The target is an acyl carrier protein from Bacillota, a small, acidic protein of the family that carries growing fatty acid chains between enzymes.

Target sequence: MTFEELKNLICENFGTEMDQITEEANLQDDLGLDSLDAVELSMAIEENYNVEIPDEDFANFITVGDVFKYINSKN

The binder is an antibody Fv, starting from: VH: QVELVQSGAEVKKPGESLKISCKGSGYSFGNSLVGWVRQAPGKGLEWMGIIDPSDGPLRYSPSFQGQVTISADKSISTAYLQWSSLKASDTAMYYCATSEGGRLTYAYWGQGTLVTVSS VL: DIALTQPASVSGSPGQSITISCTGTSSDIGNLKFLSWYQQHPGKAPKLMIYDVSKRPSGVSNRFSGSKSGNTASLTISGLQAEDEADYYCSSLAVKQRLIVFGGGTKLTVL

Modelled complex:
């Protein structure tokens, strides 16, 4: 997946403004994603990109860039 | 080891308020999501909503938004379902369930609370 | 409304295999990647039998298996036993709508 595709997914699912979604953006502190949002984001990624994200791996992601690198390392 | 124990059966009249409870044990209550499911007599399961007891967010089914209040008190490992004014159509079995394992899938269920609202 | 459609009833004889279907009624239900199946005996709480289409929780017999094709998921029970007589519900997360949906339920009768 491309970073732009990840940005679109986050924007579509959570209404986050596109310019806030950078590789350095903190999922919780910068994007305001709560614990339910995090679960839903993980499941949205798994559904749209046919990957599996174990709970322990997703729990370690701090930034959007962490998510992006993880998804692409599985391809 | 995981156990959800719900408050006892209720018989109420239309217009009365009610708060039922679901107490968890055998797991970290604050780290698991708690959902509520309704089953009217002889009918199927209906998802009502889900809460993160760590003072986090909550979701309602559109069918139940504004009809009930879901809340939790993590200090006593308890989730709640509450009506301000019961209707006869609220007669149903109400289950709480937990999604331990992080998948919005209900692995553990309470025993149910039967609510009967009769005019 | 987003819905999951199940047959109202299914029957089989002891030792047979049976399959219960669960069909999404619109594209809004998604691809059913997070579909689960619950068993409910009369007067009892539901029990999780299958999650993520085909995965079994610990303690669930391997006689229960799940699959999907297109917008239809299937629960298959092999070696049917009297205690399998119960109501069965599919459930799925509609990821984009952030909703958990239950199917209407299927009564399994063991004859």
């Amino acid at each position: 997946m491309t970073f732009e595709e990840l940005k679109n997914l986050i924007c579509e699912n959570f209404g986050t403004e596109m310019d806030q979604i950078t590789e350095e953006a903190n999922l919780q502190d910068d994007l305001g994603l709560d614990s339910l949002d995090a679960v839903e984001l993980s499941m949205a990624i798994e559904e749209n990109y046919n990957v599996e994200i174990p709970d322990e791996d997703f729990a370690n992601f701090i930034t959007v860039g962490d998510v992006f690198k993880y998804i692409n390392s599985k391809n | 080891q995981v156990e959800l124990v719900q408050s006892g059966a209720e018989v109420k009249k239309p217009g009365e308020s009610l708060k039922i409870s679901c107490k968890g044990s055998g797991y970290s209550f604050g780290n698991s999501l708690v959902g509520w499911v309704r089953q009217a007599p002889g009918k199927g399961l209906e998802w009502m909503g889900i809460i993160d007891p760590s003072d986090g967010p909550l979701r309602y089914s559109p069918s139940f938004q504004g009809q009930v209040t879901i809340s939790a008190d993590k200090s006593i490992s308890t989730a709640y379902l509450q009506w301000s004014s019961l209707k006869a159509s609220d007669t149903a079995m109400y289950y709480c369930a937990t999604s331990e394992g992080g998948r919005l899938t209900y692995a553990y269920w309470g025993q149910g609370t039967l609510v009967t609202v009769s005019s | 409304d987003i819905a999951l459609t199940q047959p109202a009833s299914v029957s089989g004889s002891p030792g047979q295999s049976i399959t219960i279907s669960c069909t999404g009624t619109s594209s809004d239900i998604g691809n059913l990647k997070f579909l689960s199946w619950y068993q409910q005996h009369p007067g009892k709480a539901p029990k999780l039998m299958i999650y993520d289409v085909s995965k079994r929780p610990s303690g669930v017999s391997n006689r229960f298996s799940g699959s999907k094709s297109g917008n239809t998921a299937s629960l298959t029970i092999s070696g049917l036993q009297a205690e399998d007589e119960a109501d069965y519900y599919c459930s799925s997360l509609a990821v984009k709508q952030r909703l958990i949906v239950f199917g209407g339920g299927t009564k399994l009768t063991v004859l």

The site is largely helical, with hydrophobic Leu36, Val39 and Met43 set among acidic Asp34, Asp37, Glu40, Glu46 and Glu47. Target residues have no prefix, while binder residues take H: or L: for the heavy or light chain, numbered sequentially along each. However plausible they look, all structures and binding effects here are computed rather than measured.

Q: How does a candidate with L:R98V bind compared with the starting design?

A: It is predicted to bind more tightly, and becomes the working design. In CDR-L3, the arginine forms salt bridges with Asp37 and Glu40, touches Phe14 and hydrogen bonds to the Asn13 backbone. Valine gives these up, but stays against Glu40 and bonds to it through its own backbone. Elsewhere, the H:Gly102 backbone gains a hydrogen bond to Asp55. A compact side chain may let the antibody settle differently, outweighing the lost salt bridges.

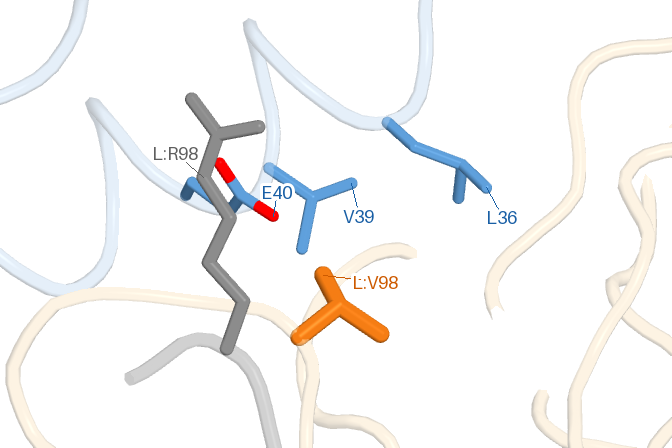
L:R98V near Leu36, Val39 and Glu40, with the old binder laid onto the new pose, the old side chain gray, the new one orange and target residues blue. Each close-up shows one of several predicted models, with close polar atoms joined by dashes; the text counts only contacts that most of the models share.

Q: Would L:L93Y be a gain or a loss for binding?

A: Neither, by prediction, so leucine stays. This CDR-L3 residue rests against Met43, and tyrosine reaches Glu40 as well. However, L:Val98 loses its backbone bond to Glu40, so the changes may cancel.

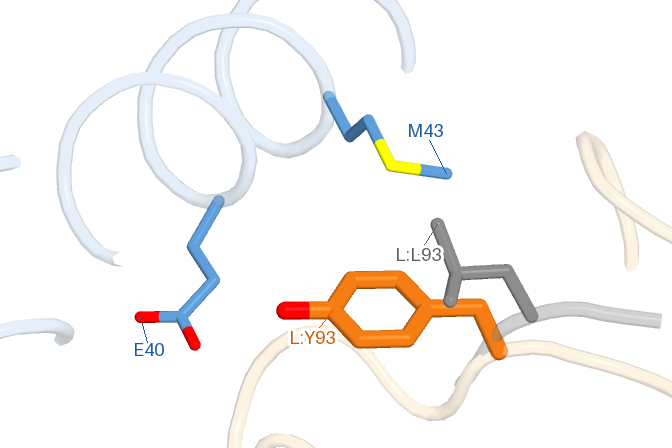
L:L93Y beside Glu40 and Met43.

Q: Does H:N31R make a better, worse or equivalent binder?

A: A predicted equivalent, and the edit is dropped. Neither side chain makes lasting contact from this CDR-H1 position. Extra positive charge seems to offer little when it does not engage the acidic surface.

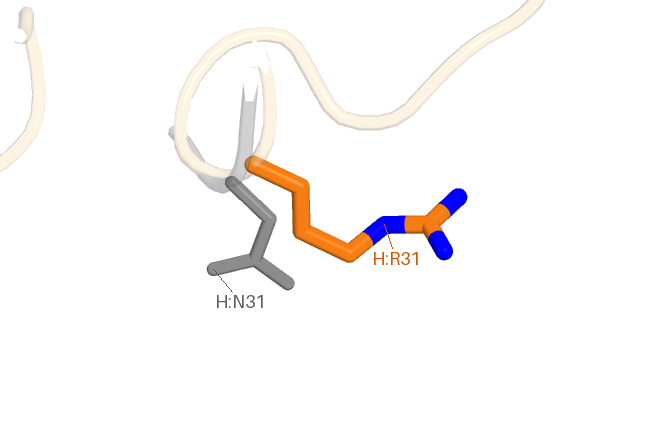
H:N31R, with no target residue near enough to draw.

Q: Suppose L:A94V were present. How would the binder fare?

A: Worse, in the prediction, so alanine stays. This CDR-L3 residue has no steady target contact, and the valine candidate cannot be placed reliably, so contacts do not explain the result. The branched side chain might disturb the loop between L:Leu93 and L:Val95.

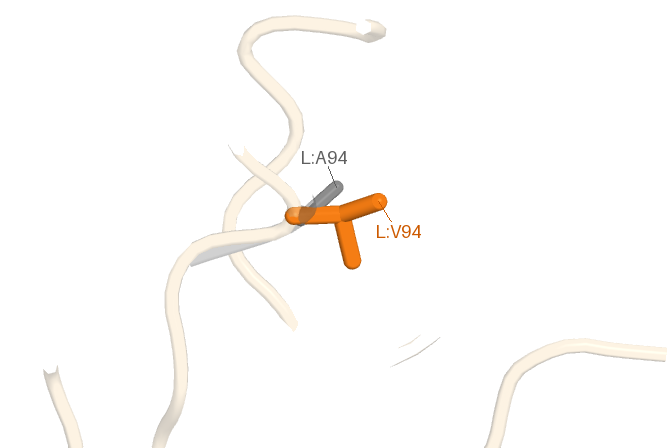
L:A94V laid onto the earlier design's pose, with no target residue near enough to draw.

Q: Is a candidate with H:P57F and H:G102I stronger or weaker than the working design?

A: Far weaker, as modelled, and both edits are discarded. In the working design, H:Pro57 of CDR-H2 lies against Asp34 and Leu36, while H:Gly102 of CDR-H3 bonds to Asp55. The candidate has no dependable pose. Either bulky hydrophobic replacement could spoil the fit, and their effects cannot be separated.

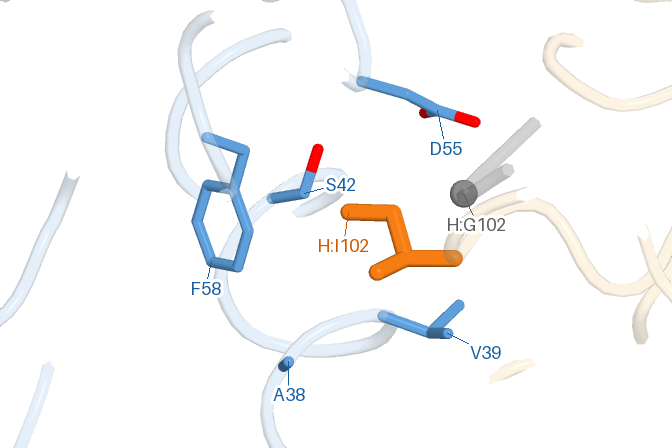
H:G102I near Ala38, Val39, Ser42, Asp55 and Phe58.

Q: How does the L:P57A candidate compare with the working design?

A: It is expected to bind about as well, and is not adopted. This proline belongs to CDR-L2, where neither it nor alanine holds a contact with the target, which probably explains the indifference.

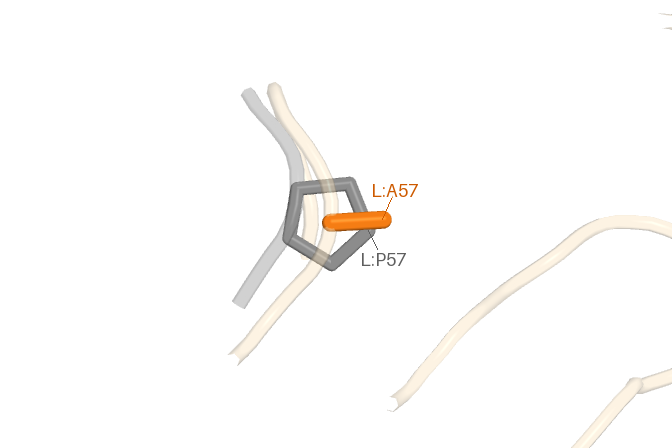
L:P57A, with no target residue within drawing range.

Q: Would L:F34E be a gain or a loss?

A: A large predicted loss, so phenylalanine stays. Its ring, in CDR-L1, leans on Met43 and Glu46, whereas the glutamate candidate yields no trustworthy pose. The likely trouble is that the edit both removes hydrophobic cover from Met43 and brings negative charge to an acidic patch.

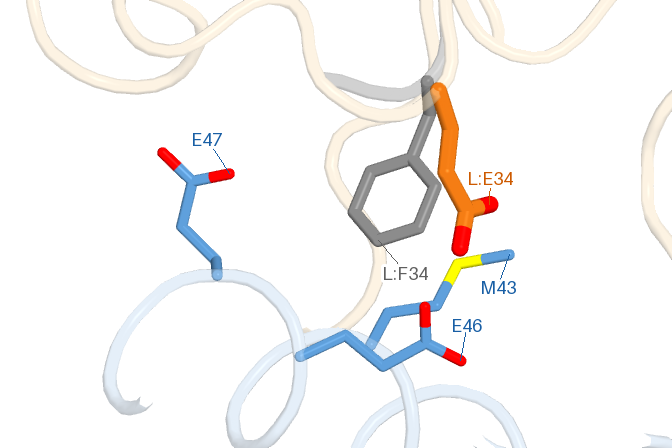
L:F34E laid onto the earlier design's pose, beside Met43, Glu46 and Glu47.

Q: How does H:P57A rate: better, worse or equivalent?

A: A better binder by prediction, and it becomes the working design. Alanine keeps proline's contacts with Asp34 and Leu36, while nearby H:Asp55 gains a hydrogen bond to the Ser35 backbone. The target's Asp55 trades its bond with H:Gly102 for a salt bridge with H:Arg103. Removing the proline ring may let CDR-H2 adjust without sacrificing packing.

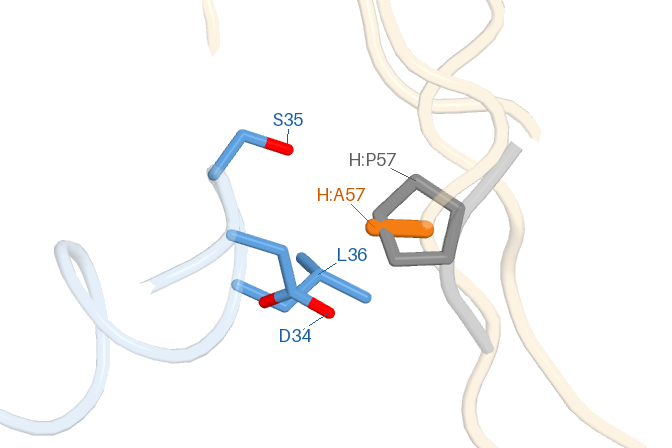
H:P57A beside Asp34, Ser35 and Leu36.

Q: Suppose H:R103L were present. Would binding change?

A: It is computed to be about as good as before, and arginine stays. Leucine loses the salt bridge from CDR-H3 to Asp55 but still rests against that residue, and L:Val98 picks up Leu36. In this design, the charge appears dispensable when a sizeable side chain remains.

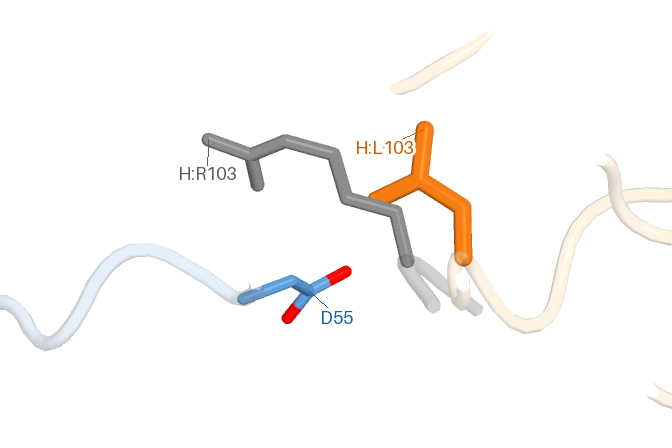
H:R103L beside the target's Asp55.

Q: Do H:G102H and L:Q97K together make a stronger or weaker binder?

A: Stronger, as predicted, and both enter the working design. Where glycine only grazes Asp55, histidine nestles against Val39, Ile53, Asp55 and Phe58. It also hydrogen bonds to Ser42, Asp55 and the Ile53 backbone, although H:Arg103 loses its Asp55 salt bridge. In CDR-L3, lysine merely brushes Glu40 and Met43, as glutamine does.

A ring with polar nitrogens suits this mix of greasy and polar groups. The contacts therefore suggest that histidine matters more, but neither edit is tested alone.

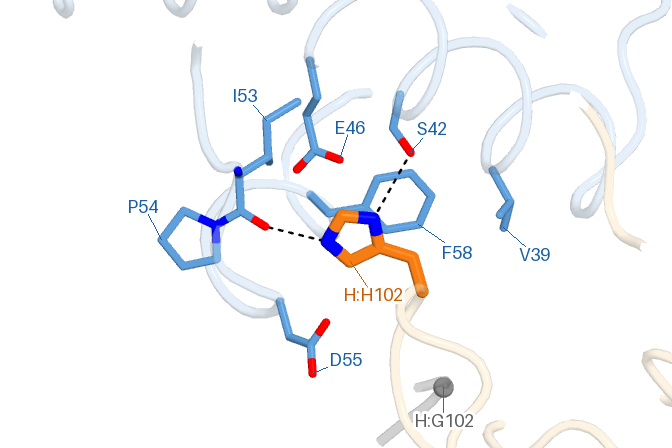
H:G102H among Val39, Ser42, Ile53, Asp55 and Phe58, with the old binder laid onto the new pose.

Q: How does the H:R103G candidate bind relative to this working design?

A: More weakly, in the model, so arginine remains. It now forms a salt bridge with Glu46 and a hydrogen bond to the Ile53 backbone, whereas glycine scarcely reaches Asp55. Neighbouring H:His102 also loses its Val39 contact and its bonds to Ser42 and Ile53. A substantial side chain here may help steady the loop, which would fit the earlier tolerance of leucine.

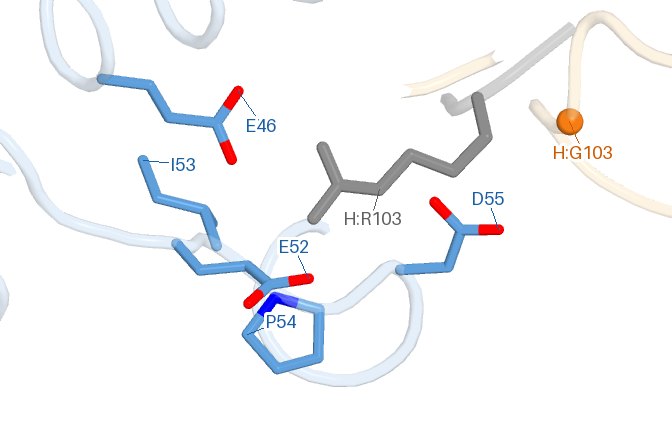
H:R103G near Glu46, Glu52, Ile53, Pro54 and Asp55.

Q: Would H:D55G with H:A57G be a gain or a loss?

A: A predicted loss, and neither is kept. H:Asp55 bonds to the side chain and backbone of Ser35, and H:Ala57 sits against Asp34 and Leu36. The glycines only skim this surface. Lost contacts and a floppier CDR-H2 could both contribute, though each edit's share is unknown.

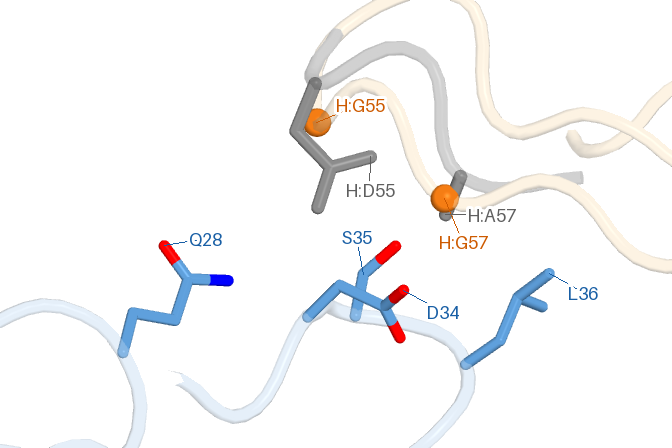
H:D55G and H:A57G near Gln28, Asp34, Ser35 and Leu36.

Q: Is H:R103G plus L:K97L better, worse or equivalent?

A: A worse binder by computation, so the working design stands. Arginine's links to Glu46 and Ile53 vanish again, and H:His102 loses contacts with Ser42 and Ile53. Leucine, like lysine, hardly meets Glu40 or Met43. Since H:R103G also does worse alone, it probably drives the result, with no evident rescue from L:K97L.

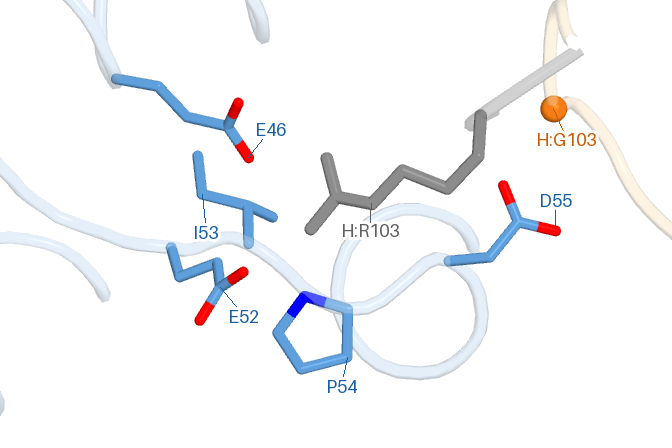
H:R103G with Glu46, Glu52, Ile53, Pro54 and Asp55.

Q: Suppose H:R59N were present. What would happen to binding?

A: It is expected to be poorer, so the edit is set aside. From CDR-H2, arginine forms salt bridges with Asp34, Asp37 and Glu40. Asparagine keeps only the Leu36 contact, presumably being too short and lacking the charge to serve that acidic cluster. CDR-H3 also loses some contacts, and gains elsewhere apparently do not compensate.

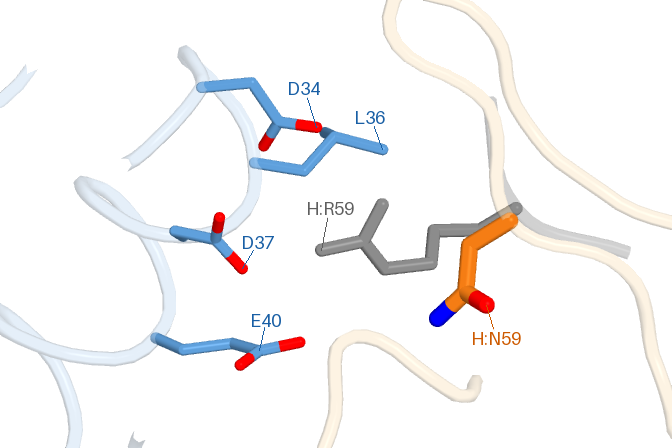
H:R59N beside Asp34, Leu36, Asp37 and Glu40.

Q: Is a candidate with L:K33N and L:V95Y stronger or weaker?

A: Neither: it is modelled about on par, and is not carried forward. In CDR-L1, lysine makes only glancing contact with Glu46 and Glu47, and asparagine makes none that lasts. In CDR-L3, tyrosine rests on Glu47 as valine does. Added packing by L:Phe34 and L:Lys96 may offset the contacts that CDR-H3 loses with Val39 and Ile53.

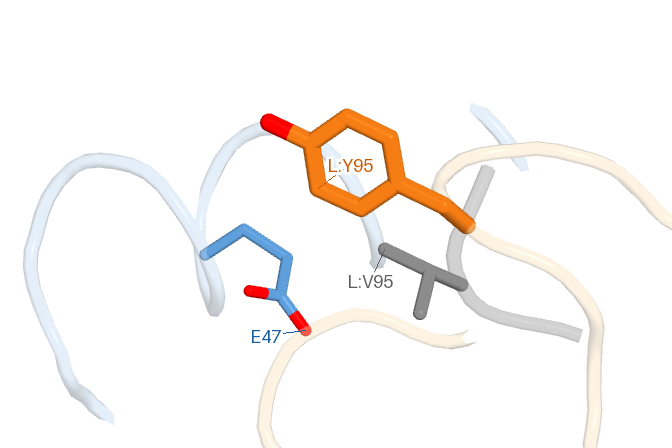
L:V95Y beside Glu47.

Q: Would H:D55S with H:R103G be a gain or a loss?

A: A computed loss, and both are dropped. Serine keeps a hydrogen bond to Ser35 but misses its backbone. Glycine gives up Glu46 and Ile53, and H:His102 again loses Val39 and Ser42. H:R103G could account for the decline by itself, leaving the effect of serine uncertain.

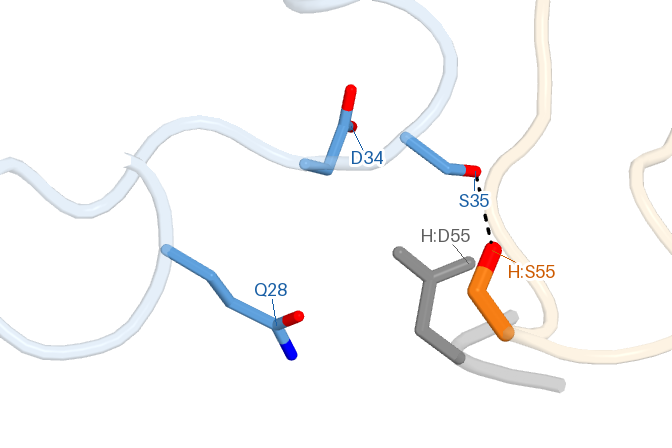
H:D55S near Gln28, Asp34 and Ser35.

The best design overall carries H:P57A, H:G102H, L:Q97K and L:R98V. It is predicted to bind far better than the start, with moderate confidence in the modelled interface.

Final sequence: VH: QVELVQSGAEVKKPGESLKISCKGSGYSFGNSLVGWVRQAPGKGLEWMGIIDPSDGALRYSPSFQGQVTISADKSISTAYLQWSSLKASDTAMYYCATSEGHRLTYAYWGQGTLVTVSS VL: DIALTQPASVSGSPGQSITISCTGTSSDIGNLKFLSWYQQHPGKAPKLMIYDVSKRPSGVSNRFSGSKSGNTASLTISGLQAEDEADYYCSSLAVKKVLIVFGGGTKLTVL

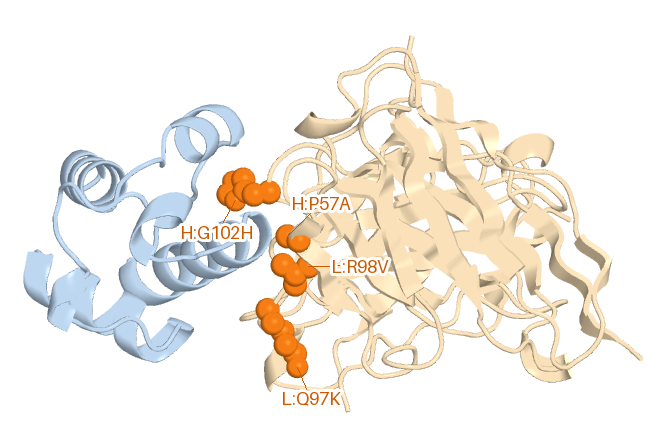
The final complex, with the target pale blue, the binder pale orange and side chains that differ from the start as orange spheres.

For this target, the predictions favor hydrophobic cover over Leu36, Val39 and Met43, supplied by H:Leu33, L:Leu93 and a compact L:Val98. In CDR-H2, they favor hydrogen bonds from H:Asp52 and H:Asp55 to Ser35, a small H:Ala57 that still packs, and a long, positive H:Arg59 facing the acidic cluster. In CDR-H3, the favored design has a polar ring at H:His102, introduced together with L:Lys97, and a substantial neighbour in H:Arg103.

The predictions argue against glutamate in place of L:Phe34, valine in place of L:Ala94 and glycine in place of H:Arg103. They also disfavor paired glycines at heavy positions 55 and 57, and paired bulky hydrophobic residues at heavy positions 57 and 102. Even on so acidic a target, positive charge is favored only in the right place: arginine earns its keep at heavy position 59, while valine does better at light position 98.